Client: What is the target, and where does the binder sit?

Consultant: It is a putative exonuclease, a terminase endonuclease subunit, possibly just one domain of it. The site spans strands, loops and a helical stretch.

Client: The target sequence is: MSKHIPKFTLKLTAAIVIDGEIRKAGELVEVDKSLAENLLYRGRAELVETDDEGEAVDLSKMKKPELVALATEYGIDNPDALNVDQLRAAIKEAAAE

The starting design, a 64-residue minibinder, is: SNLVSEKNRKLFFALSYTISSMFYRFVKEPGKVSQEDMDIFRDLVGEFMDTVEDIVKEIKKNLQ

Modelled complex:
Amino acid sequence: MSKHIPKFTLKLTAAIVIDGEIRKAGELVEVDKSLAENLLYRGRAELVETDDEGEAVDLSKMKKPELVALATEYGIDNPDALNVDQLRAAIKEAAAE
Amino acid sequence: SNLVSEKNRKLFFALSYTISSMFYRFVKEPGKVSQEDMDIFRDLVGEFMDTVEDIVKEIKKNLQ
């Protein structure tokens, strides 16, 4: 009989071992609350932004054309001249204001 | 009596096994070791050190 145990979805920022298997940085993992809190506290995972907010944006998965469009929306000058890393940084800085 | 939770004991041994297995492969076939392999290895060593810290805290707590 299975029991309902709350699971949390996190995006790994570092490789870990779960159930004897290596899970790589960038993978989405479902973990119980105790493990989720540990991973977040240690900085080995981050919360996943969900589409149910309607406007959630995962900058790490966006291609350059998508980042340029978003940067333009934030009023960033000449976004086509920036590389992907520069675009992500500029957007994050603009959104924090 | 167990001074260390089953969860942390299992994690300790799983990480020990995985890290040792990766190291053995690196030594046996060094030309096939990628930067990704080294990044993963570094991350797992970090997780192992965190697990050791957690285990030490459990032992100290349970000896009080």
């Amino acid at each position: 009989m299975s029991k309902h145990i709350p699971k949390f979805t996190l995006k790994l920022t570092a490789a870990i071992v779960i159930d004897g298997e290596i899970r790589k940085a960038g993978e989405l993992v479902e973990v119980d609350k105790s493990l989720a809190e540990n991973l977040l506290y240690r900085g080995r995972a981050e919360l996943v932004e969900t589409d149910d907010e309607g406007e959630a944006v995962d900058l790490s998965k966006m291609k350059k054309p998508e980042l340029v469009a978003l940067a333009t929306e934030y009023g960033i000058d000449n976004p086509d001249a920036l590389n992907v890393d520069q675009l992500r940084a500029a957007i994050k800085e603009a959104a924090a204001e | 009596s167990n001074l260390v939770s089953e969860k942390n004991r299992k994690l300790f041994f799983a990480l020990s096994y995985t890290i040792s297995s990766m190291f053995y492969r690196f030594v046996k076939e060094p030309g096939k070791v990628s930067q990704e392999d080294m990044d993963i290895f570094r991350d797992l060593v970090g997780e192992f050190m965190d697990t050791v810290e957690d285990i030490v805290k459990e032992i100290k707590k349970n000896l009080q």

How do they meet?

Consultant: All structures and binding effects here are computed, not measured in a laboratory. Two binder helices cover the target's Ala15, Ile16, Val17 and Ile22, while acidic binder residues pair with its Lys24, Arg42 and Arg44.

Client: For the first round, would you keep the binder with Glu36Met and Asp43His, or drop it?

Consultant: Drop it; predicted binding suffers badly. Glu36 forms a salt bridge with the target's Lys24, while Asp43 lies against Ala14 and hydrogen-bonds to the Ala15 backbone. The variant has no reliable pose, and the two changes can't be separated.

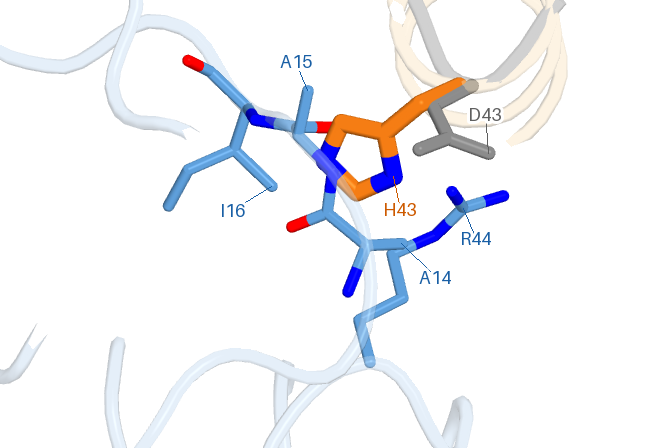
Asp43His overlaid on the earlier pose near target Ala14, Ala15 and Arg44, with the old side chain gray, the new orange and target residues blue. Only one of the repeated predictions is pictured each time, with dashes for its possible hydrogen bonds; the text follows the consensus of the predictions, so the two can differ.

Client: Relative to the running best, would Thr18Ala be expected to raise or lower binding?

Consultant: Lower it, most likely. Thr18 touches the target's Val17 and Ile22, but alanine reaches only Ile22, and the binder's Leu44 also loses Val17. The smaller side chain probably leaves this greasy patch less well covered.

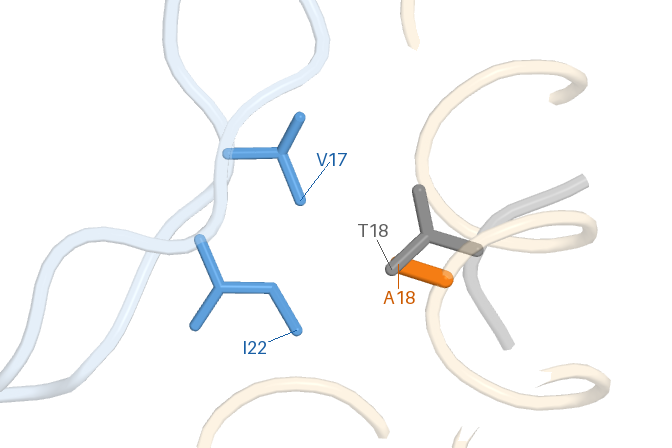
Thr18Ala beside target Val17 and Ile22.

Client: Is predicted binding lower or higher after Lys7Ser?

Consultant: Lower, in the prediction. Lys7 hydrogen-bonds to the target's Ser34. Serine may be too short to reach, though the variant's placement is too uncertain to tell.

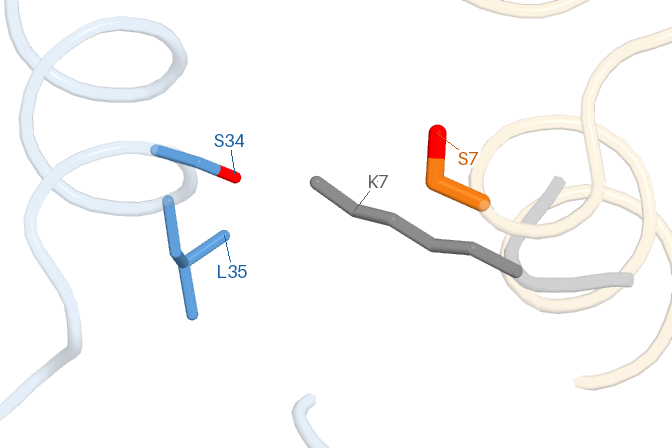
Lys7Ser near target Ser34 and Leu35.

Client: Quick question: is Asp43Leu with Glu47Asp expected to make it bind better?

Consultant: No, it is predicted to bind far worse, with no trustworthy pose. Asp43 and Glu47 hydrogen-bond to the target's backbone at Ala15 and Val17, respectively. Leucine's side chain cannot do that, and aspartate may fall short at position 47.

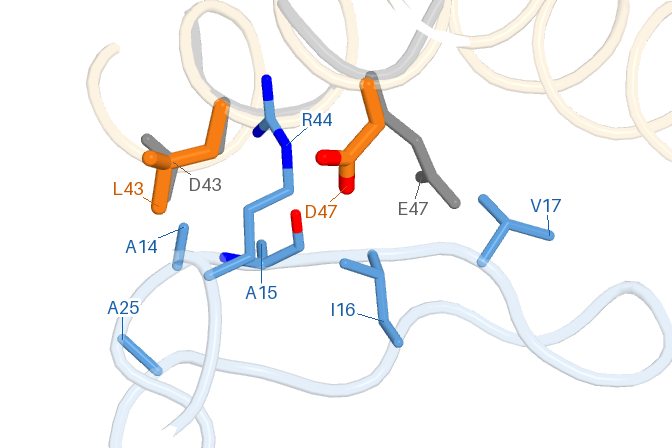
Asp43Leu and Glu47Asp overlaid on the earlier pose near target Ala15, Ile16 and Val17.

Client: With Thr18Tyr, does the modelled binder become less sticky toward the target?

Consultant: No, it is predicted to be stickier, and becomes the running best. Tyrosine keeps threonine's contacts with the target's Val17 and Ile22 and adds a hydrogen bond to the Gly20 backbone. The binder's Leu11 now meets Val17, although Ile40, Leu44 and Glu53 each lose a contact. A broad ring with a polar tip seems to suit this patch.

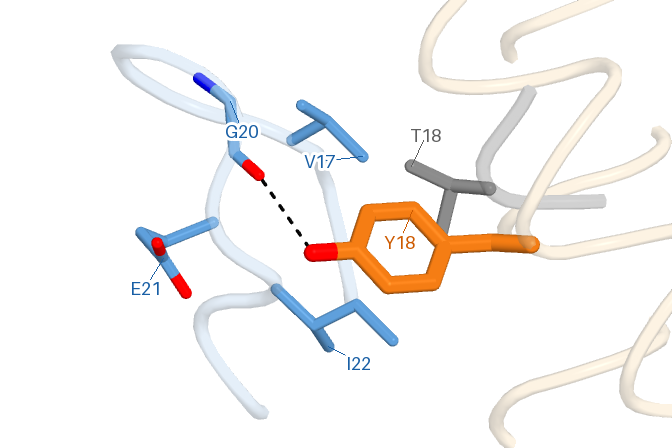
Thr18Tyr with target Val17, Gly20 and Ile22.

Client: Should I expect Leu11Gly with Glu47Gly to boost binding?

Consultant: No, expect a steep decline. Position 11 loses the target's Val17. Position 47 gives up Ile16 and the bond to Val17's backbone, and merely grazes Arg44. Glycines may also loosen both helices.

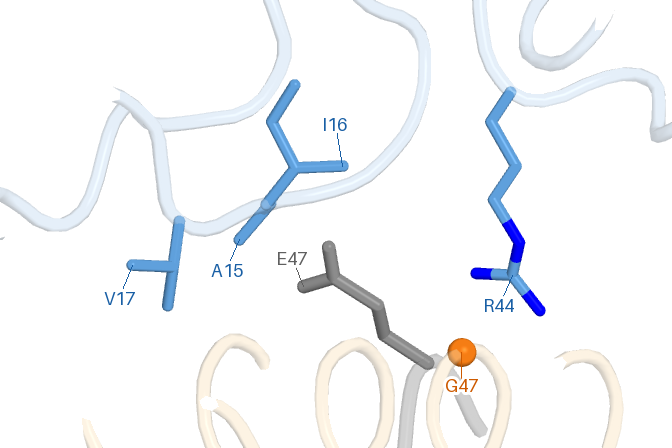
Glu47Gly near target Ile16, Val17 and Arg44.

Client: Would you keep or drop Leu15Met with Ile40Thr?

Consultant: Drop it; computed binding falls sharply. Leu15 rests on the target's Val17, and Ile40 on Ala15 and Lys24. A more flexible methionine or a more polar threonine could weaken that packing, but there is no dependable pose to check.

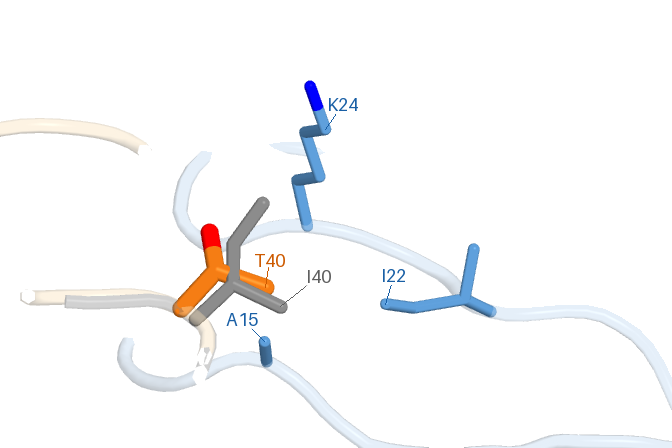
Ile40Thr near target Ala15, Ile22 and Lys24.

Client: Against the running best, is Asp43Tyr with Glu47Asp predicted to raise or lower binding?

Consultant: Lower it greatly, most likely. The two residues bonding to the target's Ala15 and Val17 backbone are again replaced together, and again no clear pose emerges. Tyrosine may be too bulky, but Glu47Asp, shared with round four, could explain both results.

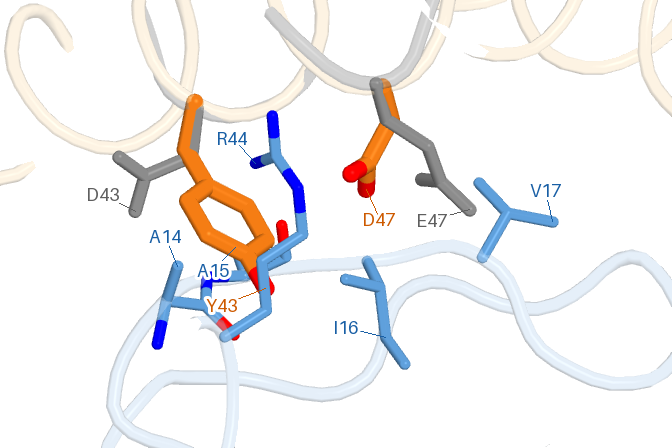
Asp43Tyr and Glu47Asp overlaid on the earlier pose near target Ala14, Ala15 and Val17.

Client: Is computed binding lower or higher after Glu36Tyr with Ile40Tyr?

Consultant: Far lower, as modelled. Glu36 pairs with the target's Lys24, and Ile40 fits against Lys24 and Ala15. Two large rings might crowd that spot, though the complex is too uncertain to show it.

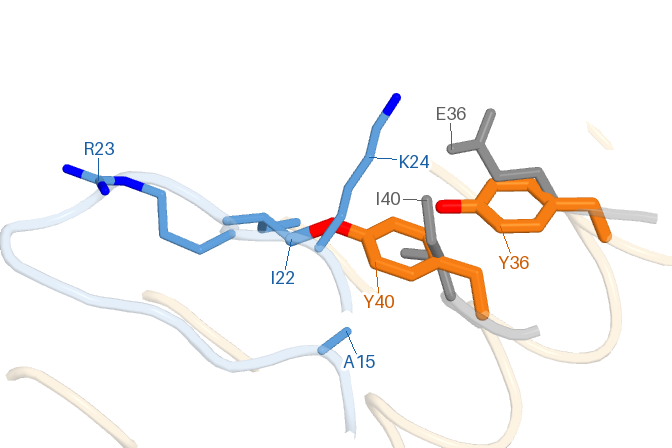
Glu36Tyr and Ile40Tyr near target Ala15, Ile22 and Lys24.

Client: Is Asp54Glu expected to make it bind better?

Consultant: No, predicted binding is worse. Asp54 forms a salt bridge with the target's Arg42, whereas the longer glutamate holds no lasting contact. The binder's Glu47 also trades its bond to Val17's backbone for salt bridges with Arg42 and Arg44. The charge is unchanged, so length appears to matter.

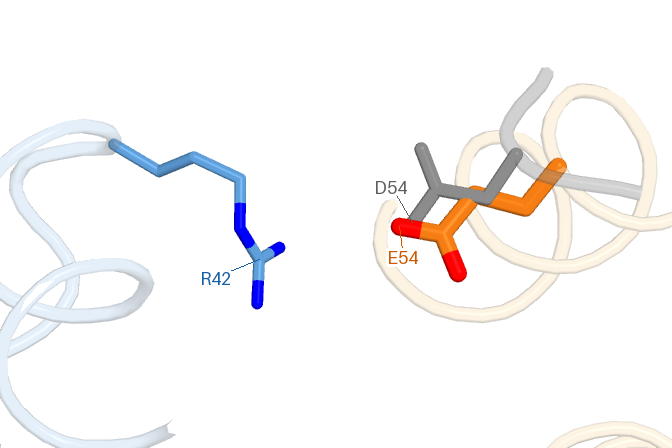
Asp54Glu beside target Arg42.

Client: Is it predicted to be less sticky with Lys7Arg and Glu47Gln?

Consultant: No, stickier by prediction, so both changes join Tyr18 in the running best. Lys7 has no stable contact by this stage, while arginine forms a salt bridge with the target's Asp32 and a hydrogen bond to Ser34. Gln47 keeps glutamate's hold on Ile16 and the Val17 backbone. The binder's Glu53 regains Arg42, and its Asp54 bonds to Asn38. Neither change can take the credit alone.

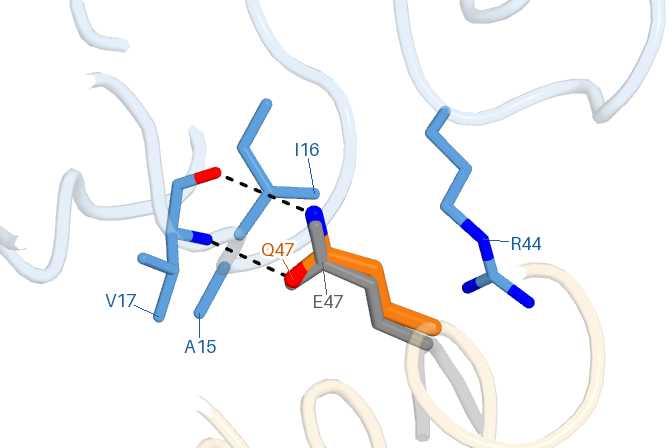
Glu47Gln with target Ile16, Val17 and Arg44.

Client: Should I expect a boost from Asp43Met with Glu53Arg?

Consultant: No, expect a large decline. Met43 still touches the target's Ala14 and Ala15 but loses the backbone hydrogen bond. Arg53 loses the salt bridge to Arg42 and brings positive charge toward a positive region. Either could be responsible.

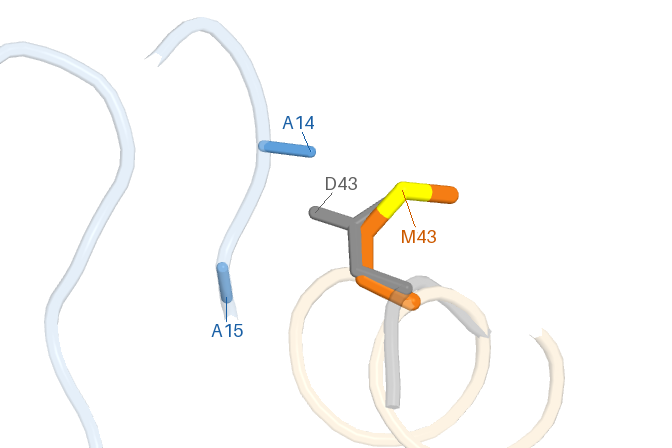
Asp43Met against target Ala14 and Ala15.

Client: Keep or drop Gln47Met?

Consultant: Drop it; predicted binding suffers heavily. Methionine is about glutamine's size and still lies against the target's Ile16, but the hydrogen bond to Val17's backbone disappears. As the only change, it suggests that this bond matters and packing cannot replace it.

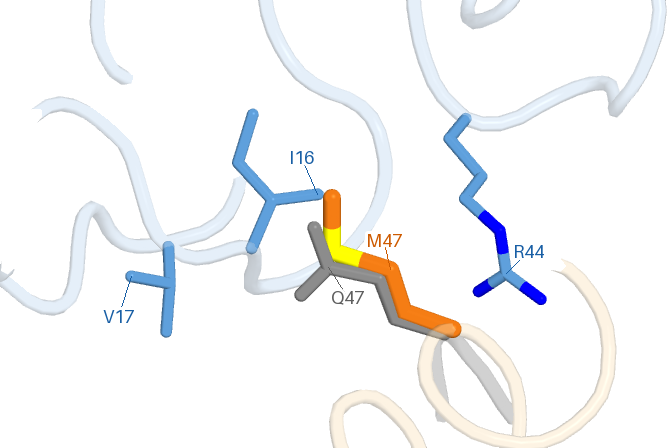
Gln47Met near target Ile16, Val17 and Arg44.

Client: Relative to the running best, would Glu36Arg be expected to raise or lower binding?

Consultant: Neither; predicted binding is about the same, so Glu36 stays. The salt bridge with the target's Lys24 gives way to two positive charges close together. That pairing apparently contributes little, perhaps because water screens it.

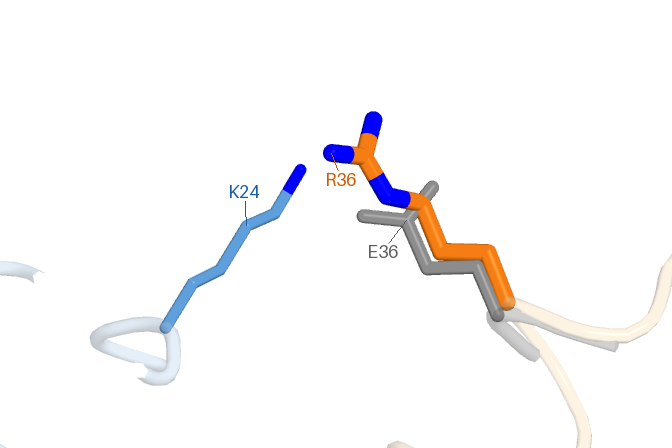
Glu36Arg beside target Lys24.

Client: Is modelled binding lower or higher after Tyr18Phe with Gln47Met?

Consultant: Much lower, in the prediction. Phe18 still covers the target's Val17 and Ile22 and touches Gly20, but has no hydroxyl to bond with it. Met47 again lacks the bond to Val17. Gln47Met alone causes a large predicted drop, so the hydroxyl's worth remains unclear.

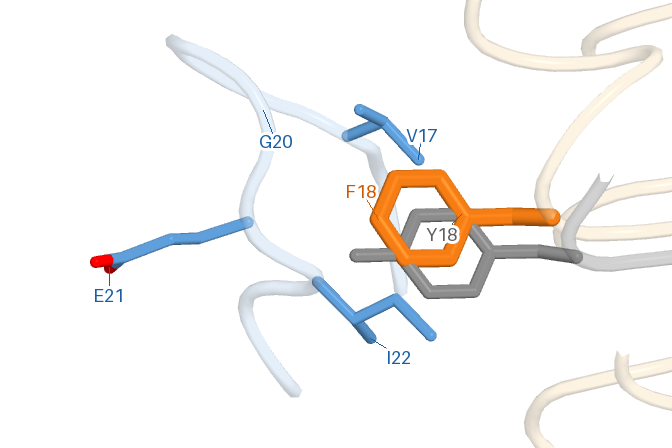
Tyr18Phe with target Val17, Gly20 and Ile22.

Client: Is Asn2Pro with Phe48Met predicted to make it bind better?

Consultant: Yes, computed binding goes up, and both changes enter the running best. Neither position steadily touches the target before or after, so contacts don't explain it. Proline in the opening loop or methionine in the second helix might act through the binder's own fold.

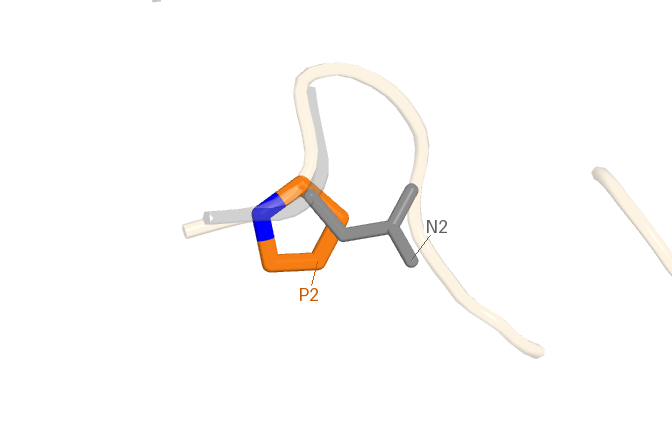
Asn2Pro, with no target residue close enough to draw.

Client: Which design is best overall?

Consultant: That one, carrying Asn2Pro, Lys7Arg, Thr18Tyr, Glu47Gln and Phe48Met. It is predicted to bind far better than the start, with a confidently modelled interface.

Its sequence is: SPLVSERNRKLFFALSYYISSMFYRFVKEPGKVSQEDMDIFRDLVGQMMDTVEDIVKEIKKNLQ

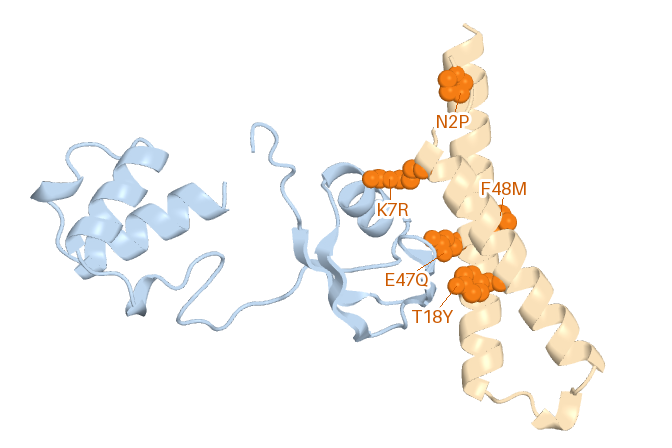
The final complex, target pale blue and binder pale orange, with side chains that differ from the start as orange spheres.

Client: What does this target want from a binder?

Consultant: The predictions favor hydrophobic cover for the target's Ala15, Ile16, Val17 and Ile22, supplied by the binder's Leu11, Leu15, Tyr18, Ile40 and Leu44. They also favor polar groups that reach the target's backbone: Gln47 to Val17 most clearly, along with Asp43 to Ala15 and Tyr18 to Gly20. Every variant replacing Asp43 fares far worse, though each carries a second change.

Around that core, they favor the binder's Asp50, Glu53 and Asp54 facing the target's Arg42, with Asp50 also reaching Arg44, and a long positive side chain at position 7 near Asp32. Position 36 tolerates a charge reversal. They argue against shrinking position 7 or 18, lengthening Asp54, and above all giving position 47 a side chain that cannot hydrogen-bond to the target's backbone.